# Mutating a nanobody against the chi subunit of DNA polymerase III

The target was the chi subunit of DNA polymerase III from Atopomonas, part of the bacterial replication machinery. The nanobody's site spanned a helix near the target's C-terminus and the strands and loops beside it.

Target sequence: MSARVDFYIQGSDQAQQRLILACQIAGKAYRTGQRVHLYCRDQAQLNTLDELLWSLRDEAFFAHDSQPPYHAPITLGHSDDAPKADVLINLAPNIPAFVGQFPRIMELLNQEPEVIQSGRDNYRHYRQQGYDLHSHNL

Starting nanobody: QVQLVESGGGLVQPGGSLRLSCAASGFTFSKYYMNWYRQVPGQGLEWVTSISTGGTTYYADSVKGRFTVSRDNPKSTVSLQMNSLKPEDTGVYYCMALNISNLDDEHWGQGTQVTVSS

All structures and binding effects here were computed, and none was measured. Numbering runs sequentially along each chain and follows no antibody scheme.

The target offered hydrophobic surface at Phe7, Ile9, Pro113, Ile116 and Tyr123, polar groups at Gln111, Gln117 and Asn137, and a positive ridge of Arg120, Arg124 and Arg127. Every mutation below was in the nanobody, and each mutant was built on the best design so far and compared with it.

## Ser52Lys + Leu103Glu

Our calculations indicated that Ser52Lys + Leu103Glu disfavored complex formation. Ser52 in CDR2 had only grazed target Gln111, while Leu103 in CDR3 lay against target Phe7, Arg120 and Tyr123. The mutant could not be placed reliably. Burying a carboxylate beside aromatic rings may have been costly, though the lysine could also have contributed.

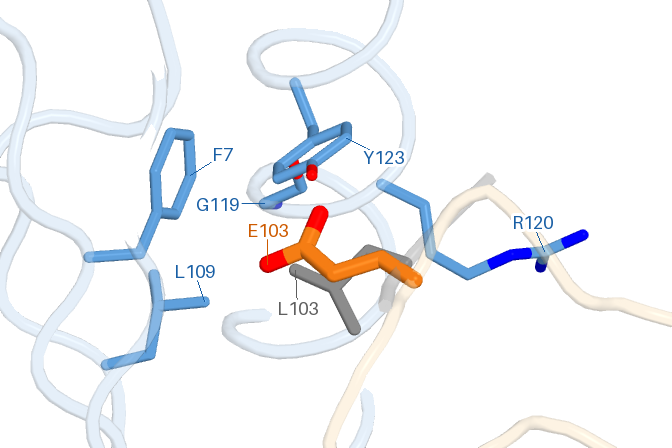
Leu103Glu overlaid on the earlier pose near target Phe7, Arg120 and Tyr123, with the old side chain gray, the new one orange and target residues blue. Dashes in these pictures mark polar contacts in a single prediction; the description keeps to bonds found in a majority of the models.

## Tyr33Leu + Ile100Val

The Tyr33Leu + Ile100Val mutant was predicted to bind less avidly than the starting design. Tyr33 in CDR1 had hydrogen-bonded to the target's Gln111 backbone and leaned on its Ile116, while Ile100 in CDR3 met target Ile9. No dependable pose emerged, but leucine cannot form that hydrogen bond and valine has less reach, either of which might have mattered.

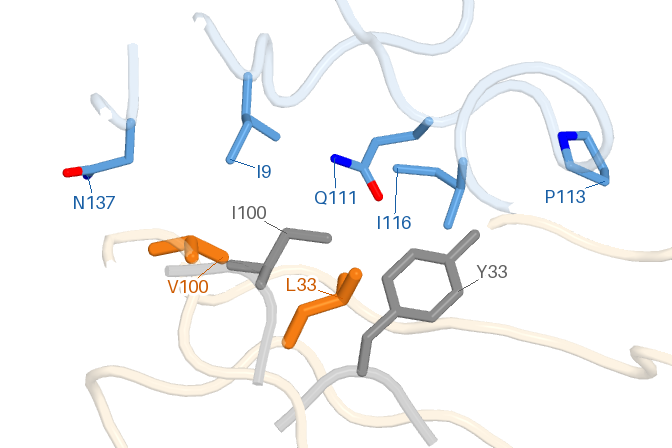
Tyr33Leu + Ile100Val with target Ile9, Gln111 and Ile116.

## Leu98Tyr + Leu103Ala

For Leu98Tyr + Leu103Ala, the computed verdict was a loss. Both CDR3 leucines had rested against target Arg120, whose long side chain offers hydrocarbon surface as well as charge. The new contacts were uncertain, leaving crowding by tyrosine and a gap at alanine as plausible causes.

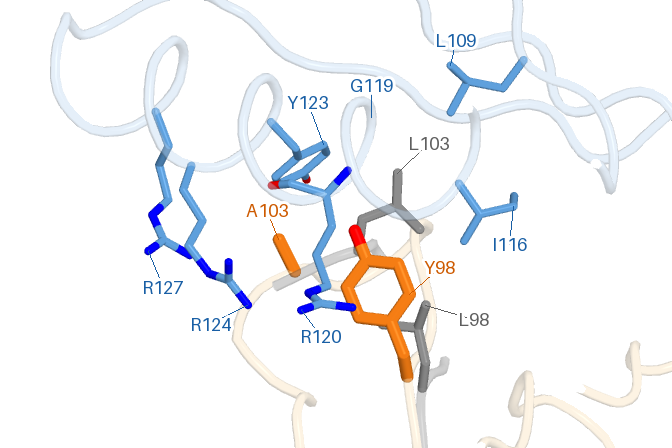
Leu98Tyr + Leu103Ala with target Ile116, Arg120 and Tyr123.

## Ser101Ala + Asp104Asn

According to the model, Ser101Ala + Asp104Asn likely diminished binding. In CDR3, Ser101 had hydrogen-bonded to target Asn137, and Asp104 had touched target Tyr123 and formed a salt bridge with Arg127. The mutant lacked both the hydroxyl and the charge and had no trustworthy pose, so the effects could not be separated.

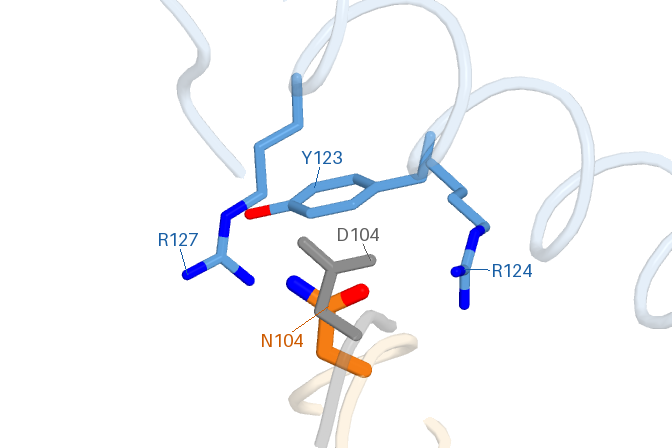
Asp104Asn with target Tyr123, Arg124 and Arg127.

## Tyr33Asn + Leu103Tyr

Calculations indicated that Tyr33Asn + Leu103Tyr worked against complex formation. It removed the ring next to target Ile116 and put a larger, more polar side chain where leucine had met target Phe7 and Tyr123. Either change could have spoiled the fit, although the resulting arrangement was unresolved.

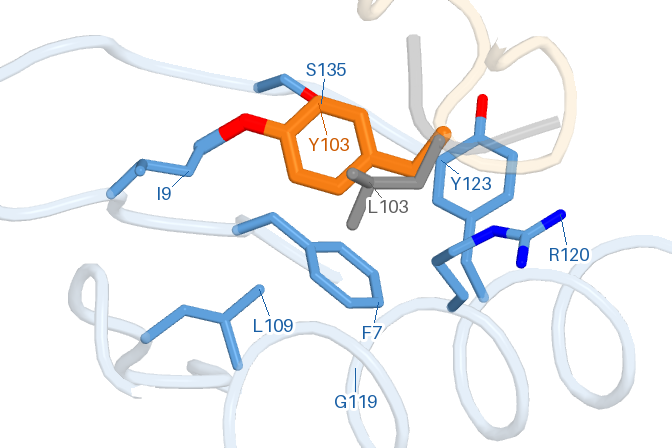
Leu103Tyr with target Phe7, Leu109, Arg120 and Tyr123.

## Tyr33His

Tyr33His alone was predicted to bind less tightly than the starting design, which remained the best so far. Histidine is shorter than tyrosine and may have failed to reach the target's Gln111 backbone in this setting. There was no reliable pose to check that against.

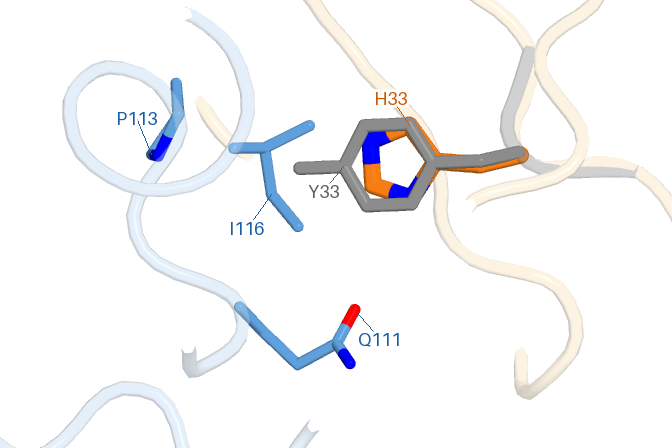
Tyr33His overlaid on the earlier pose with target Gln111, Pro113 and Ile116.

## Asp104Gly

The predicted verdict on Asp104Gly was a gain, and it was carried forward. Glycine gave up the salt bridge to target Arg127 and only brushed that residue and Tyr123, so the contacts did not explain the improvement. Perhaps the short aspartate constrained CDR3, or cost more to strip of water than its salt bridge repaid.

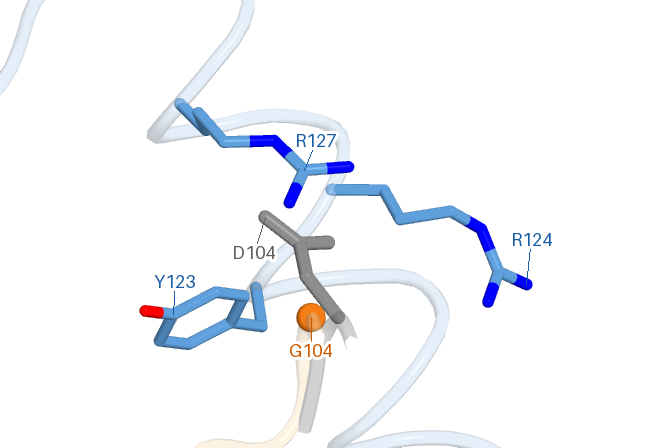
Asp104Gly with target Tyr123, Arg124 and Arg127.

## Tyr33His + Ser52Asn

By the model's account, Tyr33His + Ser52Asn likely enhanced binding, and both mutations joined Gly104 in the best design so far. Tyrosine's hydrogen bond to the target's Gln111 backbone disappeared. His33 and Asn52 each merely grazed that glutamine, as Ser52 had, which left the gain unexplained.

Tyr33His had fared worse alone, so context evidently mattered. The difference could have come from Asn52, Gly104 or both.

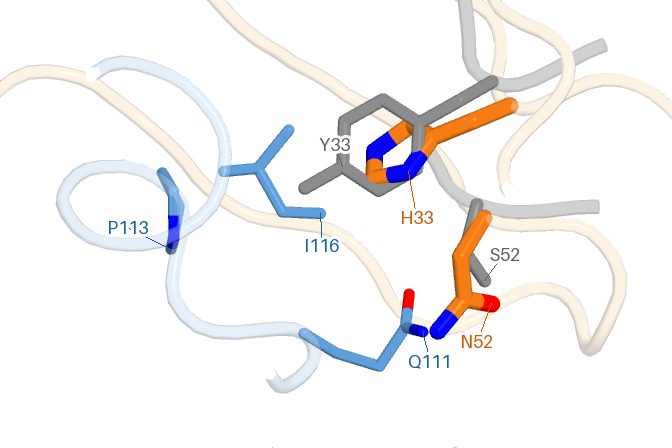
Tyr33His + Ser52Asn with target Gln111, Pro113 and Ile116.

## Leu98Phe

Our calculations indicated that Leu98Phe strongly disfavored complex formation. Leu98 had sat against target Arg120, and the mutant had no convincing placement. Because this single change kept the position hydrophobic, it suggested that shape mattered, with a rigid ring fitting poorly where a branched chain had been.

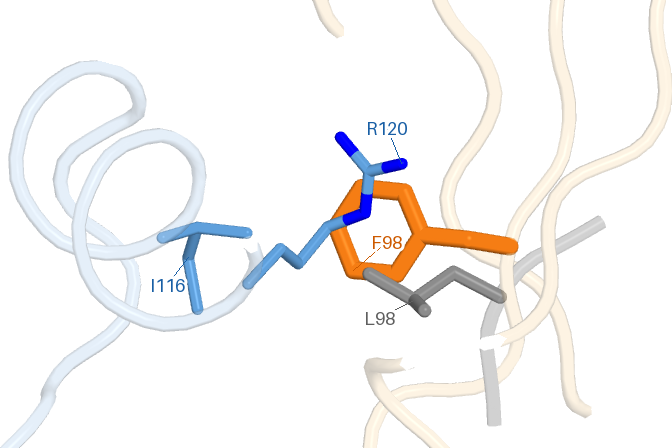
Leu98Phe with target Ile116 and Arg120.

## Tyr58Trp + Leu103Phe

The Tyr58Trp + Leu103Phe mutant was expected to bind far less avidly than the best design so far. Tyr58 in CDR2 had hydrogen-bonded to target Asp13 and lain against it and Pro113, while Leu103 met target Phe7 and Tyr123. Both replacements were bulkier, so crowding was plausible, though their contacts could not be established.

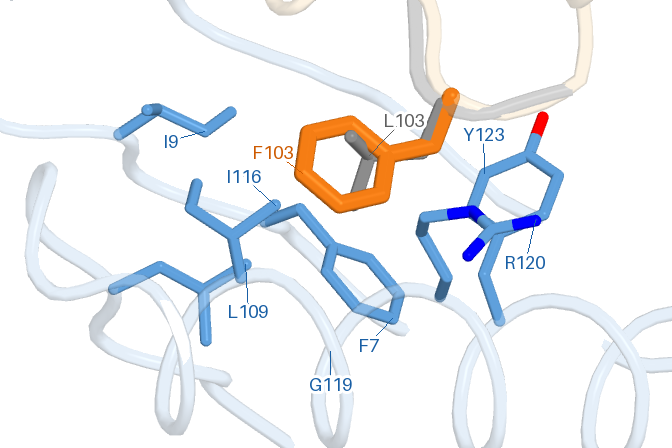
Leu103Phe with target Phe7, Leu109 and Tyr123.

## Tyr58Phe + Ser101Glu

Tyr58Phe + Ser101Glu came out as a large predicted loss. Phenylalanine lacked the hydroxyl for bonding to target Asp13, and glutamate added length and charge where serine had skimmed target Ser135 and Asn137. The pose was uncertain, and neither mutation could be singled out.

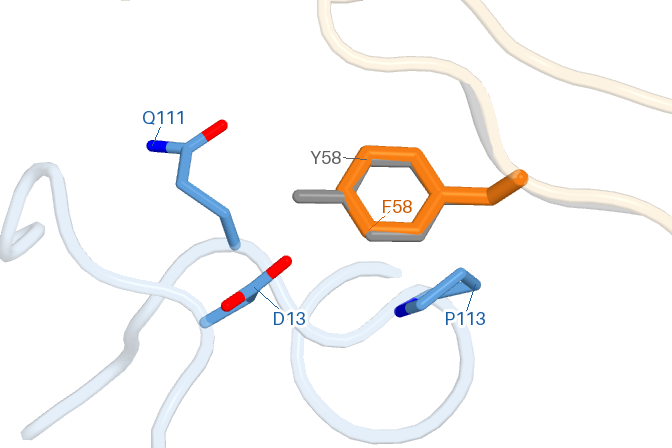
Tyr58Phe overlaid on the earlier pose with target Asp13, Gln111 and Pro113.

## Leu98Ile + Ser101Trp

The model suggested that Leu98Ile + Ser101Trp sharply diminished binding. Isoleucine moved the branch point of the side chain beside target Arg120, while tryptophan introduced a large ring near target Asn137. Either might have disturbed how CDR3 sat, but no reliable complex was available to show it.

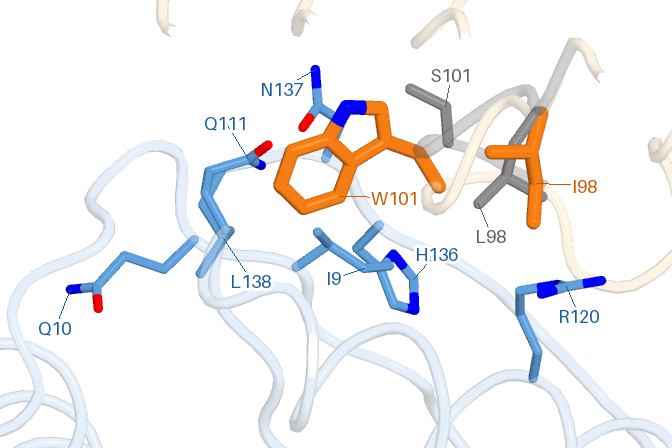
Leu98Ile + Ser101Trp overlaid on the earlier pose with target Ile9, Arg120 and Asn137.

## Leu98Gly + Gly104Asp

In our calculations, Leu98Gly + Gly104Asp made complex formation much less favorable. It deleted the side chain resting on target Arg120 and restored aspartate near target Arg127, leaving the pose unclear. The reversion undid an earlier gain, and losing leucine's packing probably added to the cost.

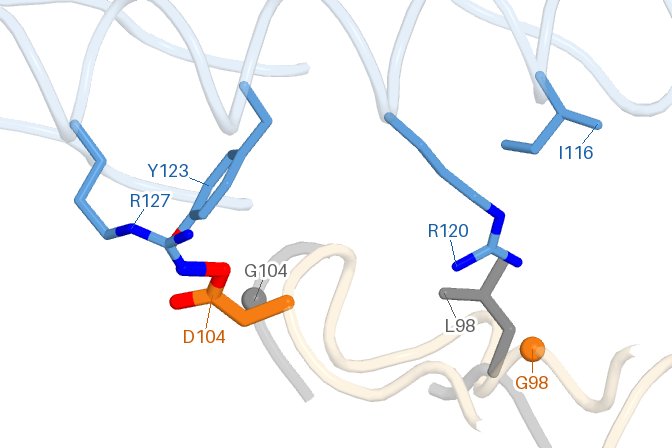
Leu98Gly + Gly104Asp with target Arg120, Tyr123 and Arg127.

## Ile100Gln + Gly104Asp

The Ile100Gln + Gly104Asp mutant was predicted to bind more weakly than the best design so far. Ile100 had contacted target Ile9 and Ile116, with Gly104 near target Tyr123 and Arg127. Now the nanobody sat differently: Gln100 made a backbone hydrogen bond to the target's Arg104, and the nanobody's Asp104 lay against target Tyr8 and Leu138. Losing a hydrophobic contact may have encouraged the move, though the reversion could share responsibility.

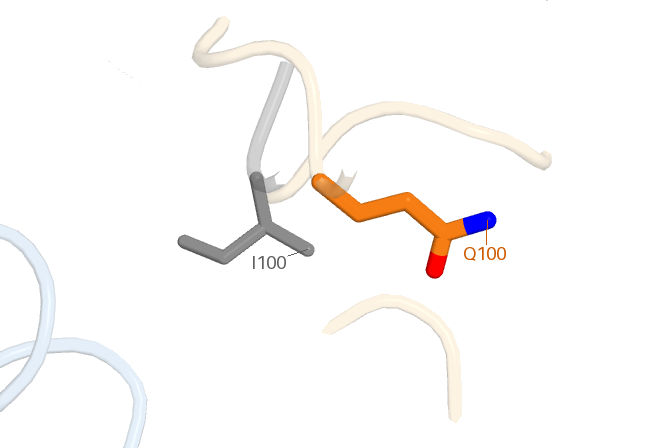
Ile100Gln with the old binder overlaid on the new pose and no target residue close enough to draw.

## Tyr58Gln + Leu98Met

For Tyr58Gln + Leu98Met, the computed verdict was a heavy loss. Flexible chains replaced the ring against target Asp13 and Pro113 and the leucine against target Arg120. Their contacts were undetermined, but such chains pay more entropy to settle into an interface, which may have contributed.

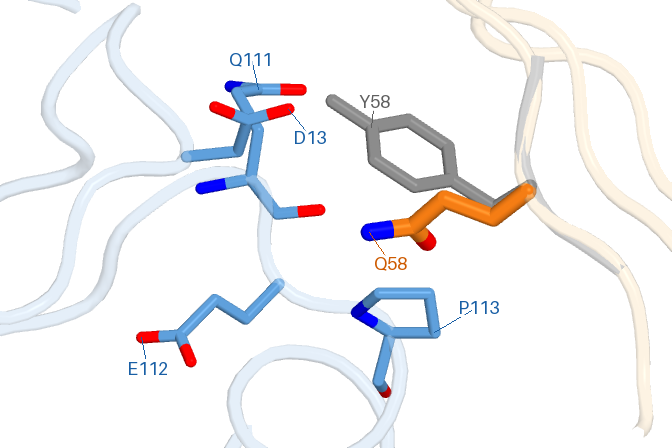
Tyr58Gln overlaid on the earlier pose with target Asp13, Glu112 and Pro113.

## Leu98Lys + Ile100Met

According to the model, Leu98Lys + Ile100Met likely weakened binding greatly. Lysine brought positive charge to a position facing target Arg120, and methionine replaced the branched contact with target Ile9 and Ile116. Charge repulsion was a reasonable suspect, although without a credible pose or separate mutants it remained an inference.

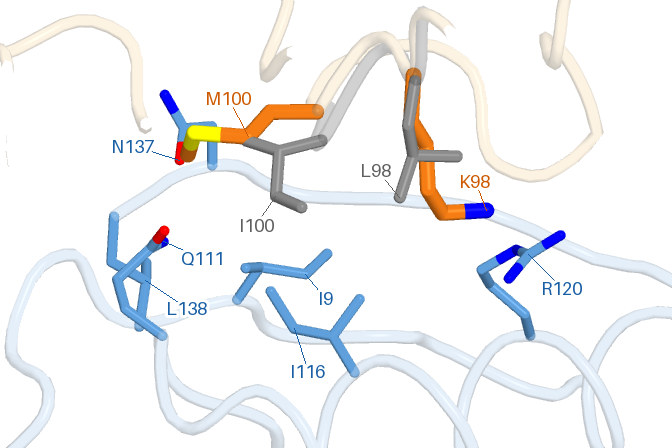
Leu98Lys + Ile100Met overlaid on the earlier pose with target Ile9, Ile116 and Arg120.

## Tyr58Val + Ile100Pro

Our calculations indicated that Tyr58Val + Ile100Pro strongly favored complex formation, and both mutations were kept. Val58 gave up target Asp13 and nestled against Pro113 and Glu114. Pro100 traded target Ile9 for Gln111 while retaining Ile116.

Other nanobody residues shifted too. His33 now packed against target Gln111 and Ile116, framework Trp47 moved from target Pro113 to Gln117, and framework Tyr37 lost its hydrogen bond to target Arg120. A smaller side chain at 58 and a stiffer CDR3 may have let the surfaces fit more closely, but the credit belonged to the pair.

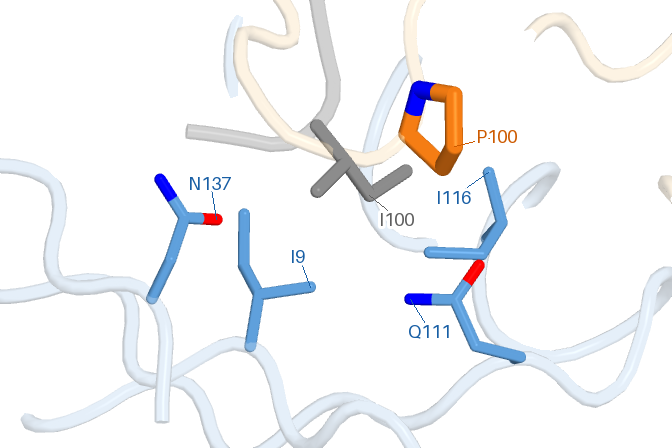
Ile100Pro with target Ile9, Gln111 and Ile116.

## Val58Ala + Gly104Glu

The Val58Ala + Gly104Glu mutant was predicted to bind about as well as the best design so far and was not adopted. Alanine kept valine's contacts with target Pro113 and Glu114. Where glycine had made little contact, glutamate packed against and hydrogen-bonded to target Tyr123 and formed a salt bridge with Arg127. Desolvation may have offset those additions, or the two mutations may have cancelled each other.

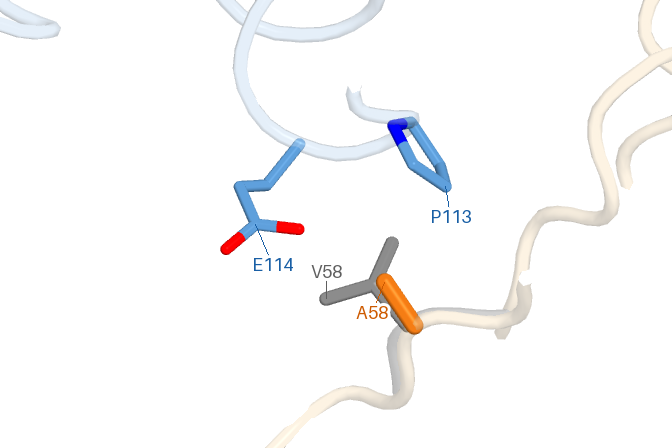
Val58Ala with target Pro113 and Glu114.

## The resulting design

The best design overall carried Tyr33His + Ser52Asn + Tyr58Val + Ile100Pro + Asp104Gly. It was predicted to be far better than the start, with a confidently modelled interface.

Final nanobody: QVQLVESGGGLVQPGGSLRLSCAASGFTFSKYHMNWYRQVPGQGLEWVTSINTGGTTVYADSVKGRFTVSRDNPKSTVSLQMNSLKPEDTGVYYCMALNPSNLGDEHWGQGTQVTVSS

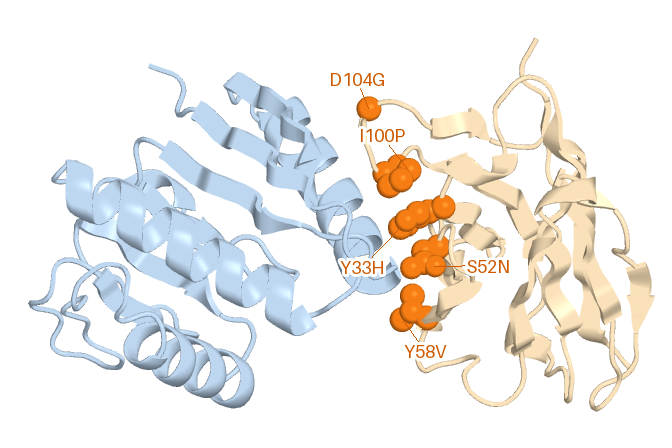
The whole final complex, with the target pale blue, the nanobody pale orange and side chains that differ from the start as orange spheres.

## What this target wants from a binder

The predictions favored compact side chains around the target's stretch from Gln111 to Ile116. Nanobody His33 and Asn52 both ended up hydrogen-bonded to target Gln111, His33 and Pro100 covered target Ile116, and Asn52, Thr56 and Val58 gathered around target Pro113. The changes at 33 and 52, and at 58 and 100, helped as pairs and are best copied that way.

In CDR3, the favored designs kept Leu98 against target Arg120 and Leu103 against target Phe7 and Tyr123. Every mutant replacing either leucine fared worse, although only Leu98Phe was tested alone. The same pattern held for Ser101, beside target Asn137, which was only changed in pairs. Nanobody Glu106 formed salt bridges with target Arg120 and Arg124, and framework Tyr37 and Trp47 engaged target Gln117, but those three positions were never varied.

The predictions argued against aromatic or charged replacements for the two leucines, against bulk at 101, and against aspartate at 104. Glycine was favored there, and glutamate was tolerated alongside Ala58. A salt bridge to target Arg127 did not by itself signal better predicted binding, and a close fit along the helix appeared to matter more.